User: Which surface of the bacterial heat shock protein HspQ does this antibody Fv cover?

Target: MMSEAKFTIGQIVYHQLFNYRGVIVDVDYKFLGSDEWYKHVARSRPPKDQPWYHVLVNNAVHQTYVAERNLACSEEQQQPIHHPLLNHYFKGMEKGCYQLKTQNN

Starting Fv: VH: EVQLAESGGGLVQPGGSLRLSCAASGFTIGDYNMHWVRQVTGNGLEWVSTILPLGITFYSDSVKGRFTVSRENAKNALFLQINGLRAGDTAVYYCARLVLGDELLEILWGRGTLVTVSS VL: DIQMTQSPSSLSASLGDRVTITCRASQTVDNLLNWYQQKPGKAPKLLIYGSSFLAIGVPSRFSGSGSGTDFTLTISSLQPEDFATYYCQQLNLLMLMTFGQGTRLEIK

The two are predicted to dock like this:
Amino acid sequence: MMSEAKFTIGQIVYHQLFNYRGVIVDVDYKFLGSDEWYKHVARSRPPKDQPWYHVLVNNAVHQTYVAERNLACSEEQQQPIHHPLLNHYFKGMEKGCYQLKTQNN
Amino acid sequence: EVQLAESGGGLVQPGGSLRLSCAASGFTIGDYNMHWVRQVTGNGLEWVSTILPLGITFYSDSVKGRFTVSRENAKNALFLQINGLRAGDTAVYYCARLVLGDELLEILWGRGTLVTVSS
Amino acid sequence: DIQMTQSPSSLSASLGDRVTITCRASQTVDNLLNWYQQKPGKAPKLLIYGSSFLAIGVPSRFSGSGSGTDFTLTISSLQPEDFATYYCQQLNLLMLMTFGQGTRLEIK
């Protein structure tokens, strides 16, 4: 069975190792990156069979890919995220959670 | 092997132009934030420019309007067009790949290419 | 704009000494602060990332600490291979890769 994700798209999170805030833009219910990436940047070998998240890093231009166990809920959910790609994904923030733009489908 | 190799540096007169190249091997350059950083001989490092996977670009104030960063995915290469060169632009120019990963930050540097602006 | 100021600008020390180099940001920043070592004629080498995490292959005598505006790099027992120039670097939106001006460490 697929693992349930602890965090959702638009949620503001905190990276427990690097101590940055970020906003989730996508969720993979298992690791979908390359073996090379995993070996180089996932030092403690977080489980691949649990959720991994695409995150816009606050006050940076970086987007990264983070294992669930390295994330926590942000203590300051009402504080906005500053990222040049924020408005590419989101139309605004409601109740401390960013809302995806509407797609025409 | 993951590598970056810069080229295109040289001697140029003030007001001149050069096109710097950075060839990537062992990875797809278009998937990463790519950077240009320069170093005046015997002195500190100065960030010059950044290009993101989606093509968004950033420049330091010292080069804005004169320098243009670009990427050609078919060639797996990063470029920096440097125009209106001044004596203060004399430096070794590095390309770099900086990755903020899940638990580790990695940076890959090229060997650098020297740009000399003669007075 | 955020500026990163290192001190001292140069330092002489003996083998076995404990060495501390500081980096101050002009405003409060995230802990996305790195330390690099650079030897003459070579590209910079990452030592510390995220203010306190040791990069792969870096000896445990190197350590980093700090938050907010003040950050330190410490070498607990100076070795001959440690003479180099050291740079701090902040990743941030406005300056993307902001470097300190460097600290040259010389062995007596």

Advisor: It covers the loop carrying target L17 and F18, the stretch from H40 to P46, the region around V61 and H62, and a hydrophobic patch at P84 and L85. The structures and binding outcomes here all come from computational prediction, not measurement. Binder residues are marked heavy or light, and unmarked residues are the target's. Numbering runs sequentially along each chain.

User: Would you expect heavy F58R, heavy L104I and light F53Y to help the binder engage the target?

Advisor: No, they should hinder engagement severely. In the template, meaning the best design so far, heavy F58 rests on V61 and P84, heavy L104 on V41 and R43, and light F53 on L17 and F18. The mutant cannot be placed reliably. Arginine may suit its hydrophobic site poorly, but the replacements cannot be judged separately.

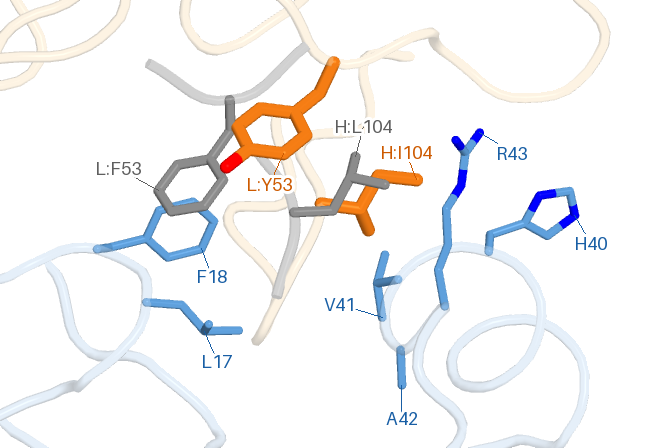
Heavy L104I and light F53Y near target L17, F18, V41 and R43, with old side chains gray, new ones orange and target residues blue. Here and below, any dashes link polar atoms that lie close in one sampled model; the text goes by what most predictions agree on, which may be fewer bonds.

User: Estimate whether heavy G101A with light D30Q and L32Y improves, impairs or maintains binding.

Advisor: It likely impairs predicted binding greatly. Heavy G101, in CDR-H3, grazes F18, W37, V41 and T64. In CDR-L1, light D30 skims Y20 and N58, while light L32 lies against F18 and Y20. The mutant's position is too uncertain for contacts to explain the loss.

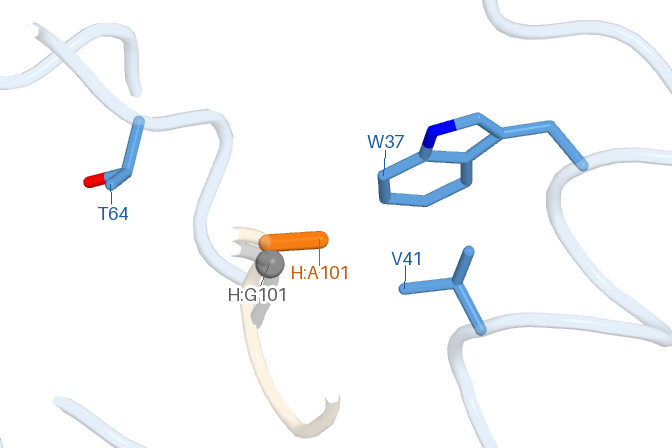
Heavy G101A beside target W37, V41 and T64.

User: Does light L32F alone weaken or strengthen binding?

Advisor: It strengthens predicted binding, and this mutant becomes the template. The phenylalanine keeps Y20 but gives up F18. Elsewhere, heavy L54 reaches H88 and heavy D102 gains a hydrogen bond to H15. An aromatic ring may suit Y20, though the benefit could be indirect.

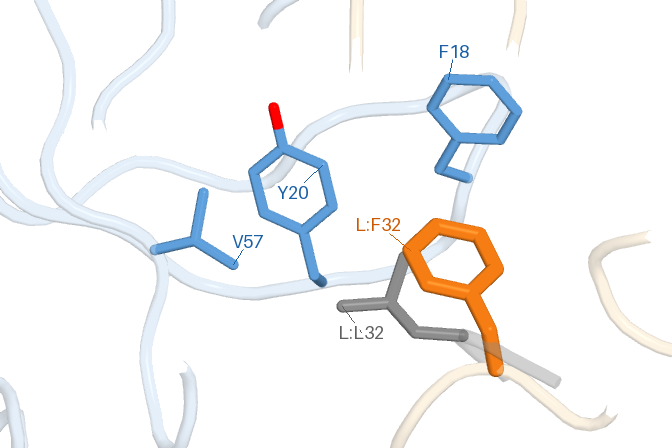
Light L32F with target F18, Y20 and V57.

User: Is binding diminished with heavy L100F plus light F32V, Y49H and L96F?

Advisor: Yes, predicted binding is sharply diminished. In the template, heavy L100 nestles among F18, V57 and H62, its backbone hydrogen-bonded to T64. Light F32 meets Y20, light Y49 meets F18, and light L96 meets V61. No dependable pose emerges, so crowding by the new phenylalanines is only a possible cause.

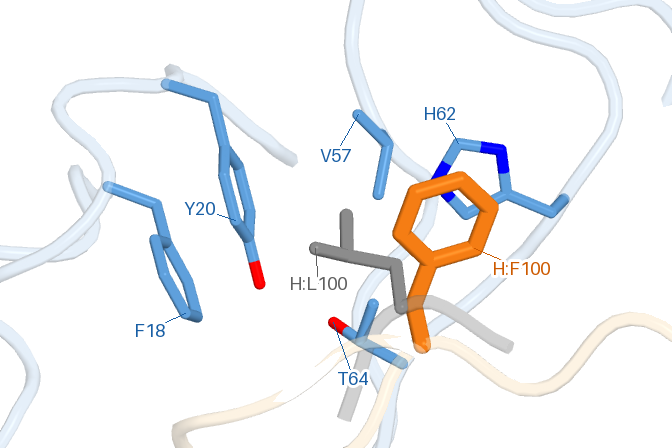
Heavy L100F among target F18, Y20, V57, H62 and T64.

User: What would you expect from heavy P53L, heavy L54F and light L91Y?

Advisor: Expect stronger binding, probably, and all three enter the template. In CDR-H2, heavy P53 has no lasting contact, whereas leucine reaches Q63 and L85. Heavy F54 retains L85 and H88 and adds Y89. In CDR-L3, light Y91 turns a glancing touch on H62 into packing and a backbone hydrogen bond. The larger side chains plausibly cover these surfaces more fully, though their shares are unknown.

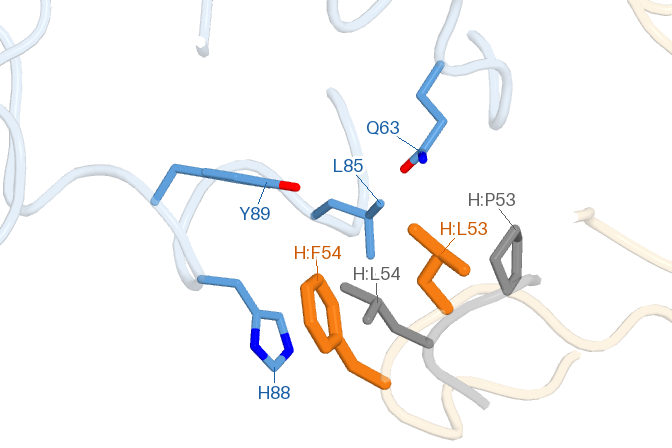
Heavy L54F and P53L against target Q63, L85, H88 and Y89.

User: Would you expect heavy L52M, heavy F54N and light Y49Q to help engagement?

Advisor: No, they should hinder it badly. Heavy M52 adds L85 to V61 and P84, but heavy N54 loses H88 and Y89, and light Q49, in the framework, only brushes F18. Heavy E106 also loses its hydrogen bond to H40. Trading aromatic rings for polar amides probably sacrifices useful packing.

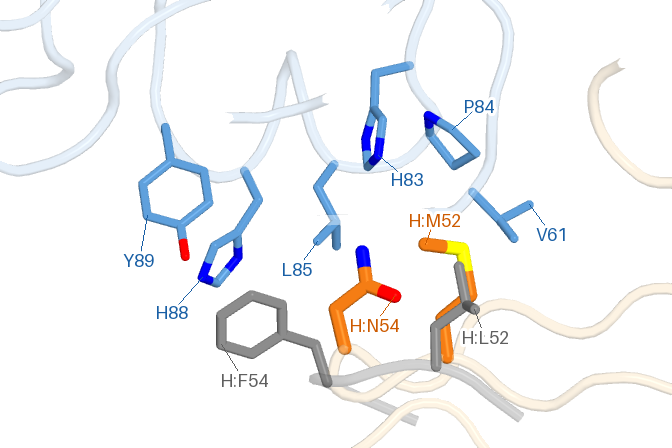
Heavy L52M and F54N near target V61, P84, L85, H88 and Y89.

User: Estimate the effect of heavy L53P with light F53N.

Advisor: The pair likely impairs predicted binding. The restored proline still meets Q63 and L85, but light N53, in CDR-L2, lets go of L17 and F18. Light N31 also loses its hydrogen bond to the F18 backbone, and light F32 leaves Y20 and V57. That suggests trouble on the light chain without isolating it.

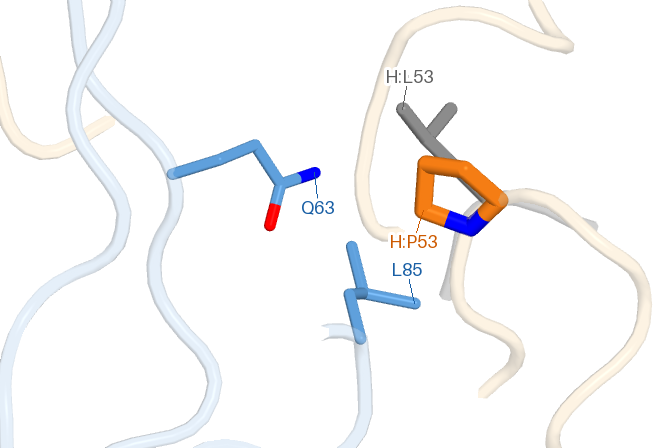
Heavy L53P beside target Q63 and L85.

User: Do heavy Y32V, L52A and L53I weaken or strengthen binding?

Advisor: They weaken modelled binding greatly. In CDR-H1, heavy V32 loses the tyrosine's hydrogen bond to E36 and its packing against W37. Heavy A52 no longer reaches V61 or P84, and heavy I53 keeps L85 but not Q63. Alanine seems too short for this hydrophobic patch.

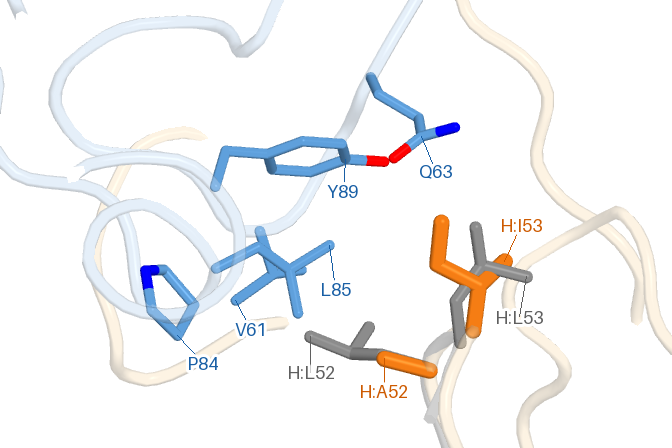
Heavy L53I and L52A with target V61, Q63, P84 and L85.

User: Is binding diminished with heavy L52I and light N92T?

Advisor: No, predicted binding is enhanced, and both join the template. Heavy I52 holds V61 and P84 and adds L85, while light T92, like the asparagine, only skims N59. Elsewhere, heavy F58 regains V61, heavy L98 meets H62 and heavy L100 reaches Y20. Isoleucine's branching may fit well, but touching L85 is no guarantee, since methionine does so in a losing mutant.

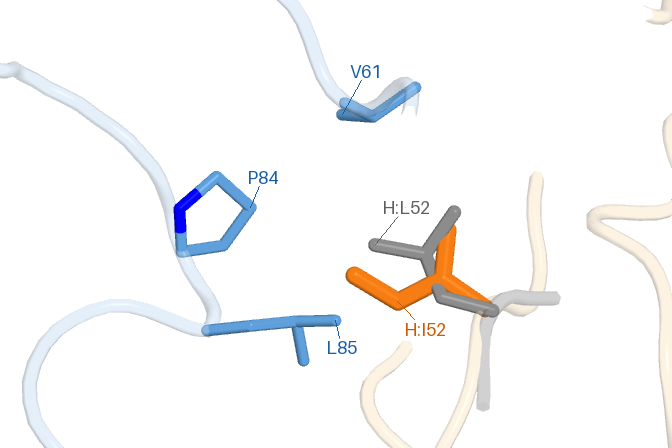
Heavy L52I against target V61, P84 and L85.

User: What would you expect from heavy G101Q with light D30H and Y49I?

Advisor: Expect much weaker binding. Where glycine only grazes the target, heavy Q101 presses against W37, V41, T64 and Y65 and hydrogen-bonds to the Y65 backbone. Light H30 gains a hydrogen bond to N59. However, light I49 and heavy L100 both lose F18, heavy V99 loses W37, and heavy L98 loses H62. The added contacts apparently fail to repay the disturbed packing.

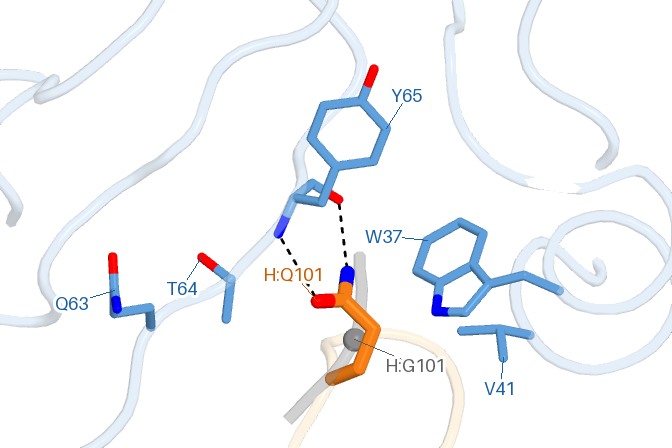
Heavy G101Q among target W37, V41, T64 and Y65.

User: Would you expect heavy L104V to help engagement?

Advisor: No, predicted engagement seems about the same, so the template keeps leucine. This CDR-H3 side chain goes from touching H40 and V41 to touching V41 and R43. A smaller aliphatic residue appears sufficient to cover V41.

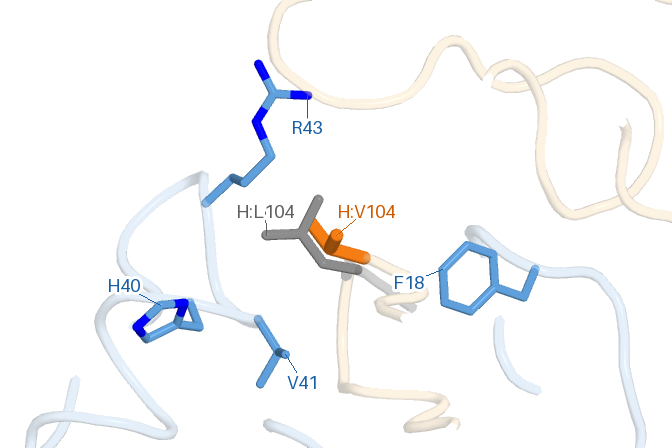
Heavy L104V near target H40, V41 and R43.

User: Estimate how heavy I52L, heavy F54L and light F53N affect binding.

Advisor: They likely impair computed binding severely. Heavy L52 loses L85, heavy L54 retains only H88, and light N53 releases F18. Heavy L53 also slips off L85, although heavy I56 picks it up. Thinner coverage of both hydrophobic patches is a reasonable explanation.

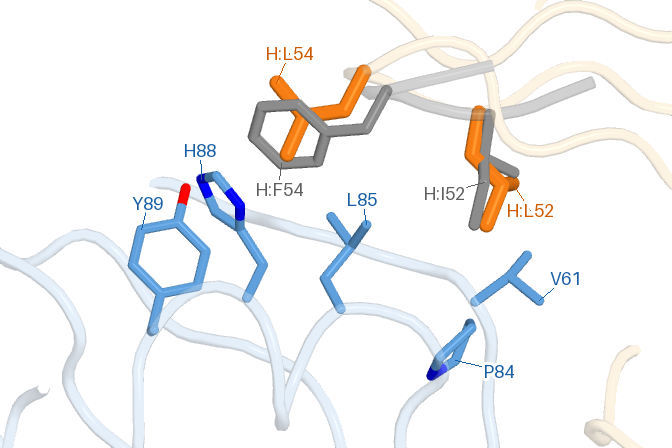
Heavy I52L and F54L with target V61, P84, L85, H88 and Y89.

User: Do heavy F58V and light T92R weaken or strengthen binding?

Advisor: They weaken predicted binding by a wide margin. Heavy F58 spans V61 and P84, whereas valine holds neither, probably for lack of reach. Light R92 merely brushes N59 and A60, offering little more than threonine. Heavy L100 also loses V57, and light F32 loses N59.

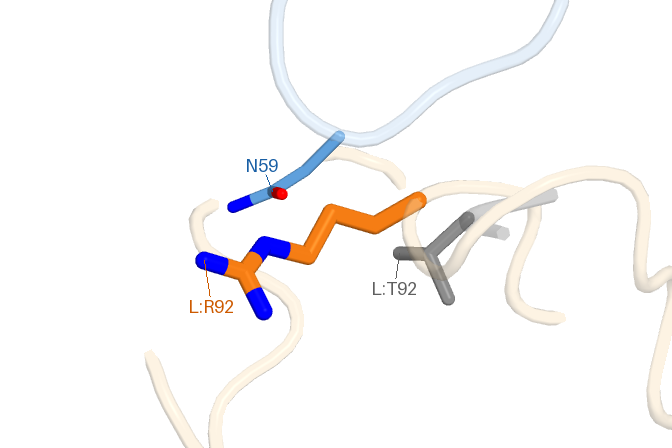
Light T92R beside target N59.

User: Is binding diminished with heavy I29L, Y32H, L105F and E106T?

Advisor: No, it is predicted to be enhanced, and all four pass into the template. Neither CDR-H1 position has a stable contact before or after. In CDR-H3, heavy F105 settles against H62, which the leucine does not hold, as heavy L98 leaves it. Heavy T106 gives up glutamate's hydrogen bond and packing with H40. The new ring may help, but no mutant tests it alone.

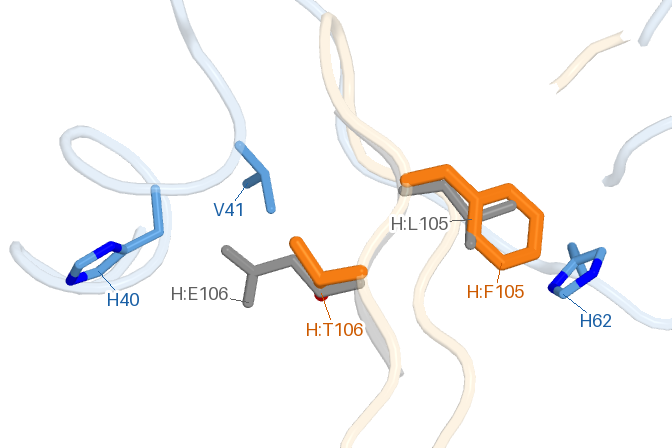
Heavy E106T and L105F near target H40, V41 and H62.

User: What would you expect from heavy D31N and L104P with light N31P and L96V?

Advisor: Expect weaker binding, likely. Heavy N31 loses a faint touch on Q63, heavy P104 keeps V41 but drops R43, and light P31 forfeits the hydrogen bond to the F18 backbone. Light V96 still meets V61. The prolines may also reshape their loops, which would fit heavy V99 losing W37.

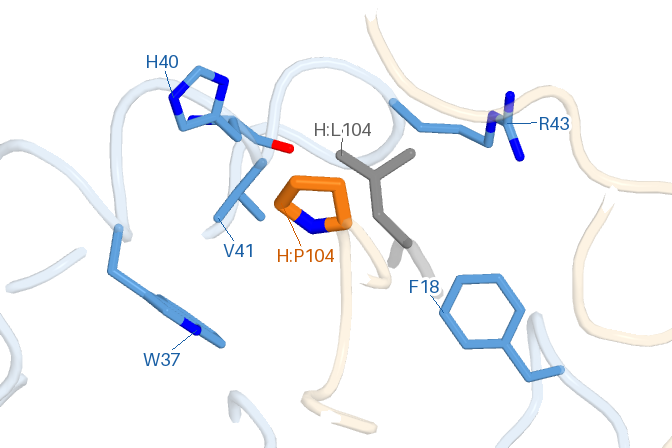
Heavy L104P with target W37, H40, V41 and R43.

User: Would you expect heavy I52N and D102S with light Y91L and L96I to help engagement?

Advisor: No, they should hinder it greatly. In the template, heavy D102 sits against W52 and V66 and hydrogen-bonds to H15, N70 and the backbones of V41 and A67. Heavy I52 covers V61, P84 and L85, light Y91 meets H62, and light L96 meets V61. Serine may be unable to sustain aspartate's network, but without a trustworthy pose the cause stays open.

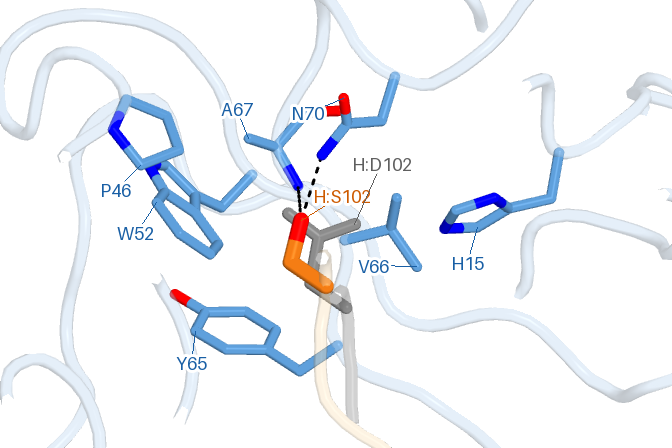
Heavy D102S among target H15, W52, V66, A67 and N70.

User: Which design comes out best overall?

Advisor: The best is this Fv: VH: EVQLAESGGGLVQPGGSLRLSCAASGFTLGDHNMHWVRQVTGNGLEWVSTIILFGITFYSDSVKGRFTVSRENAKNALFLQINGLRAGDTAVYYCARLVLGDELFTILWGRGTLVTVSS VL: DIQMTQSPSSLSASLGDRVTITCRASQTVDNFLNWYQQKPGKAPKLLIYGSSFLAIGVPSRFSGSGSGTDFTLTISSLQPEDFATYYCQQYTLLMLMTFGQGTRLEIK

It carries heavy I29L, Y32H, L52I, P53L, L54F, L105F and E106T, with light L32F, L91Y and N92T. It is predicted to bind far better than the starting design, and its interface is modelled with confidence.

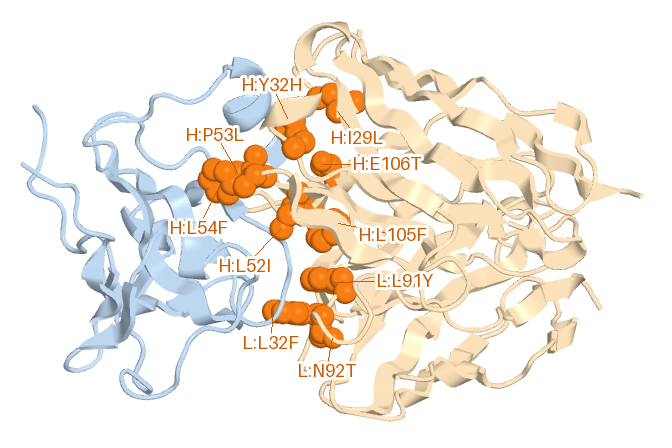
The whole final complex, with the target pale blue, the binder pale orange and side chains that differ from the start as orange spheres.

User: What does this target want from a binder?

Advisor: The predictions favor a polar CDR-H3 anchor surrounded by hydrophobic packing. Heavy D102 and E103 supply hydrogen bonds around H15, V41, S44 and N70, though heavy E103 is never varied. Beside them, heavy L100 fits among F18, Y20, V57 and H62, and heavy 104 accepts leucine or valine.

The surface from V61 across P84 and L85 to Y89 favors branched aliphatic residues at heavy 52 and 53 and phenylalanines at heavy 54 and 58. Aromatic rings are also favored at light 32, 49 and 53, around L17, F18 and Y20, and at light 91 and heavy 105, against H62.

The predictions argue against small or polar substitutes at these packing sites, enlarging heavy G101, shortening heavy D102, and proline at heavy 104 or light 31. Most of these preferences are inferred from combined replacements, so they are firmer for whole patches than for single positions.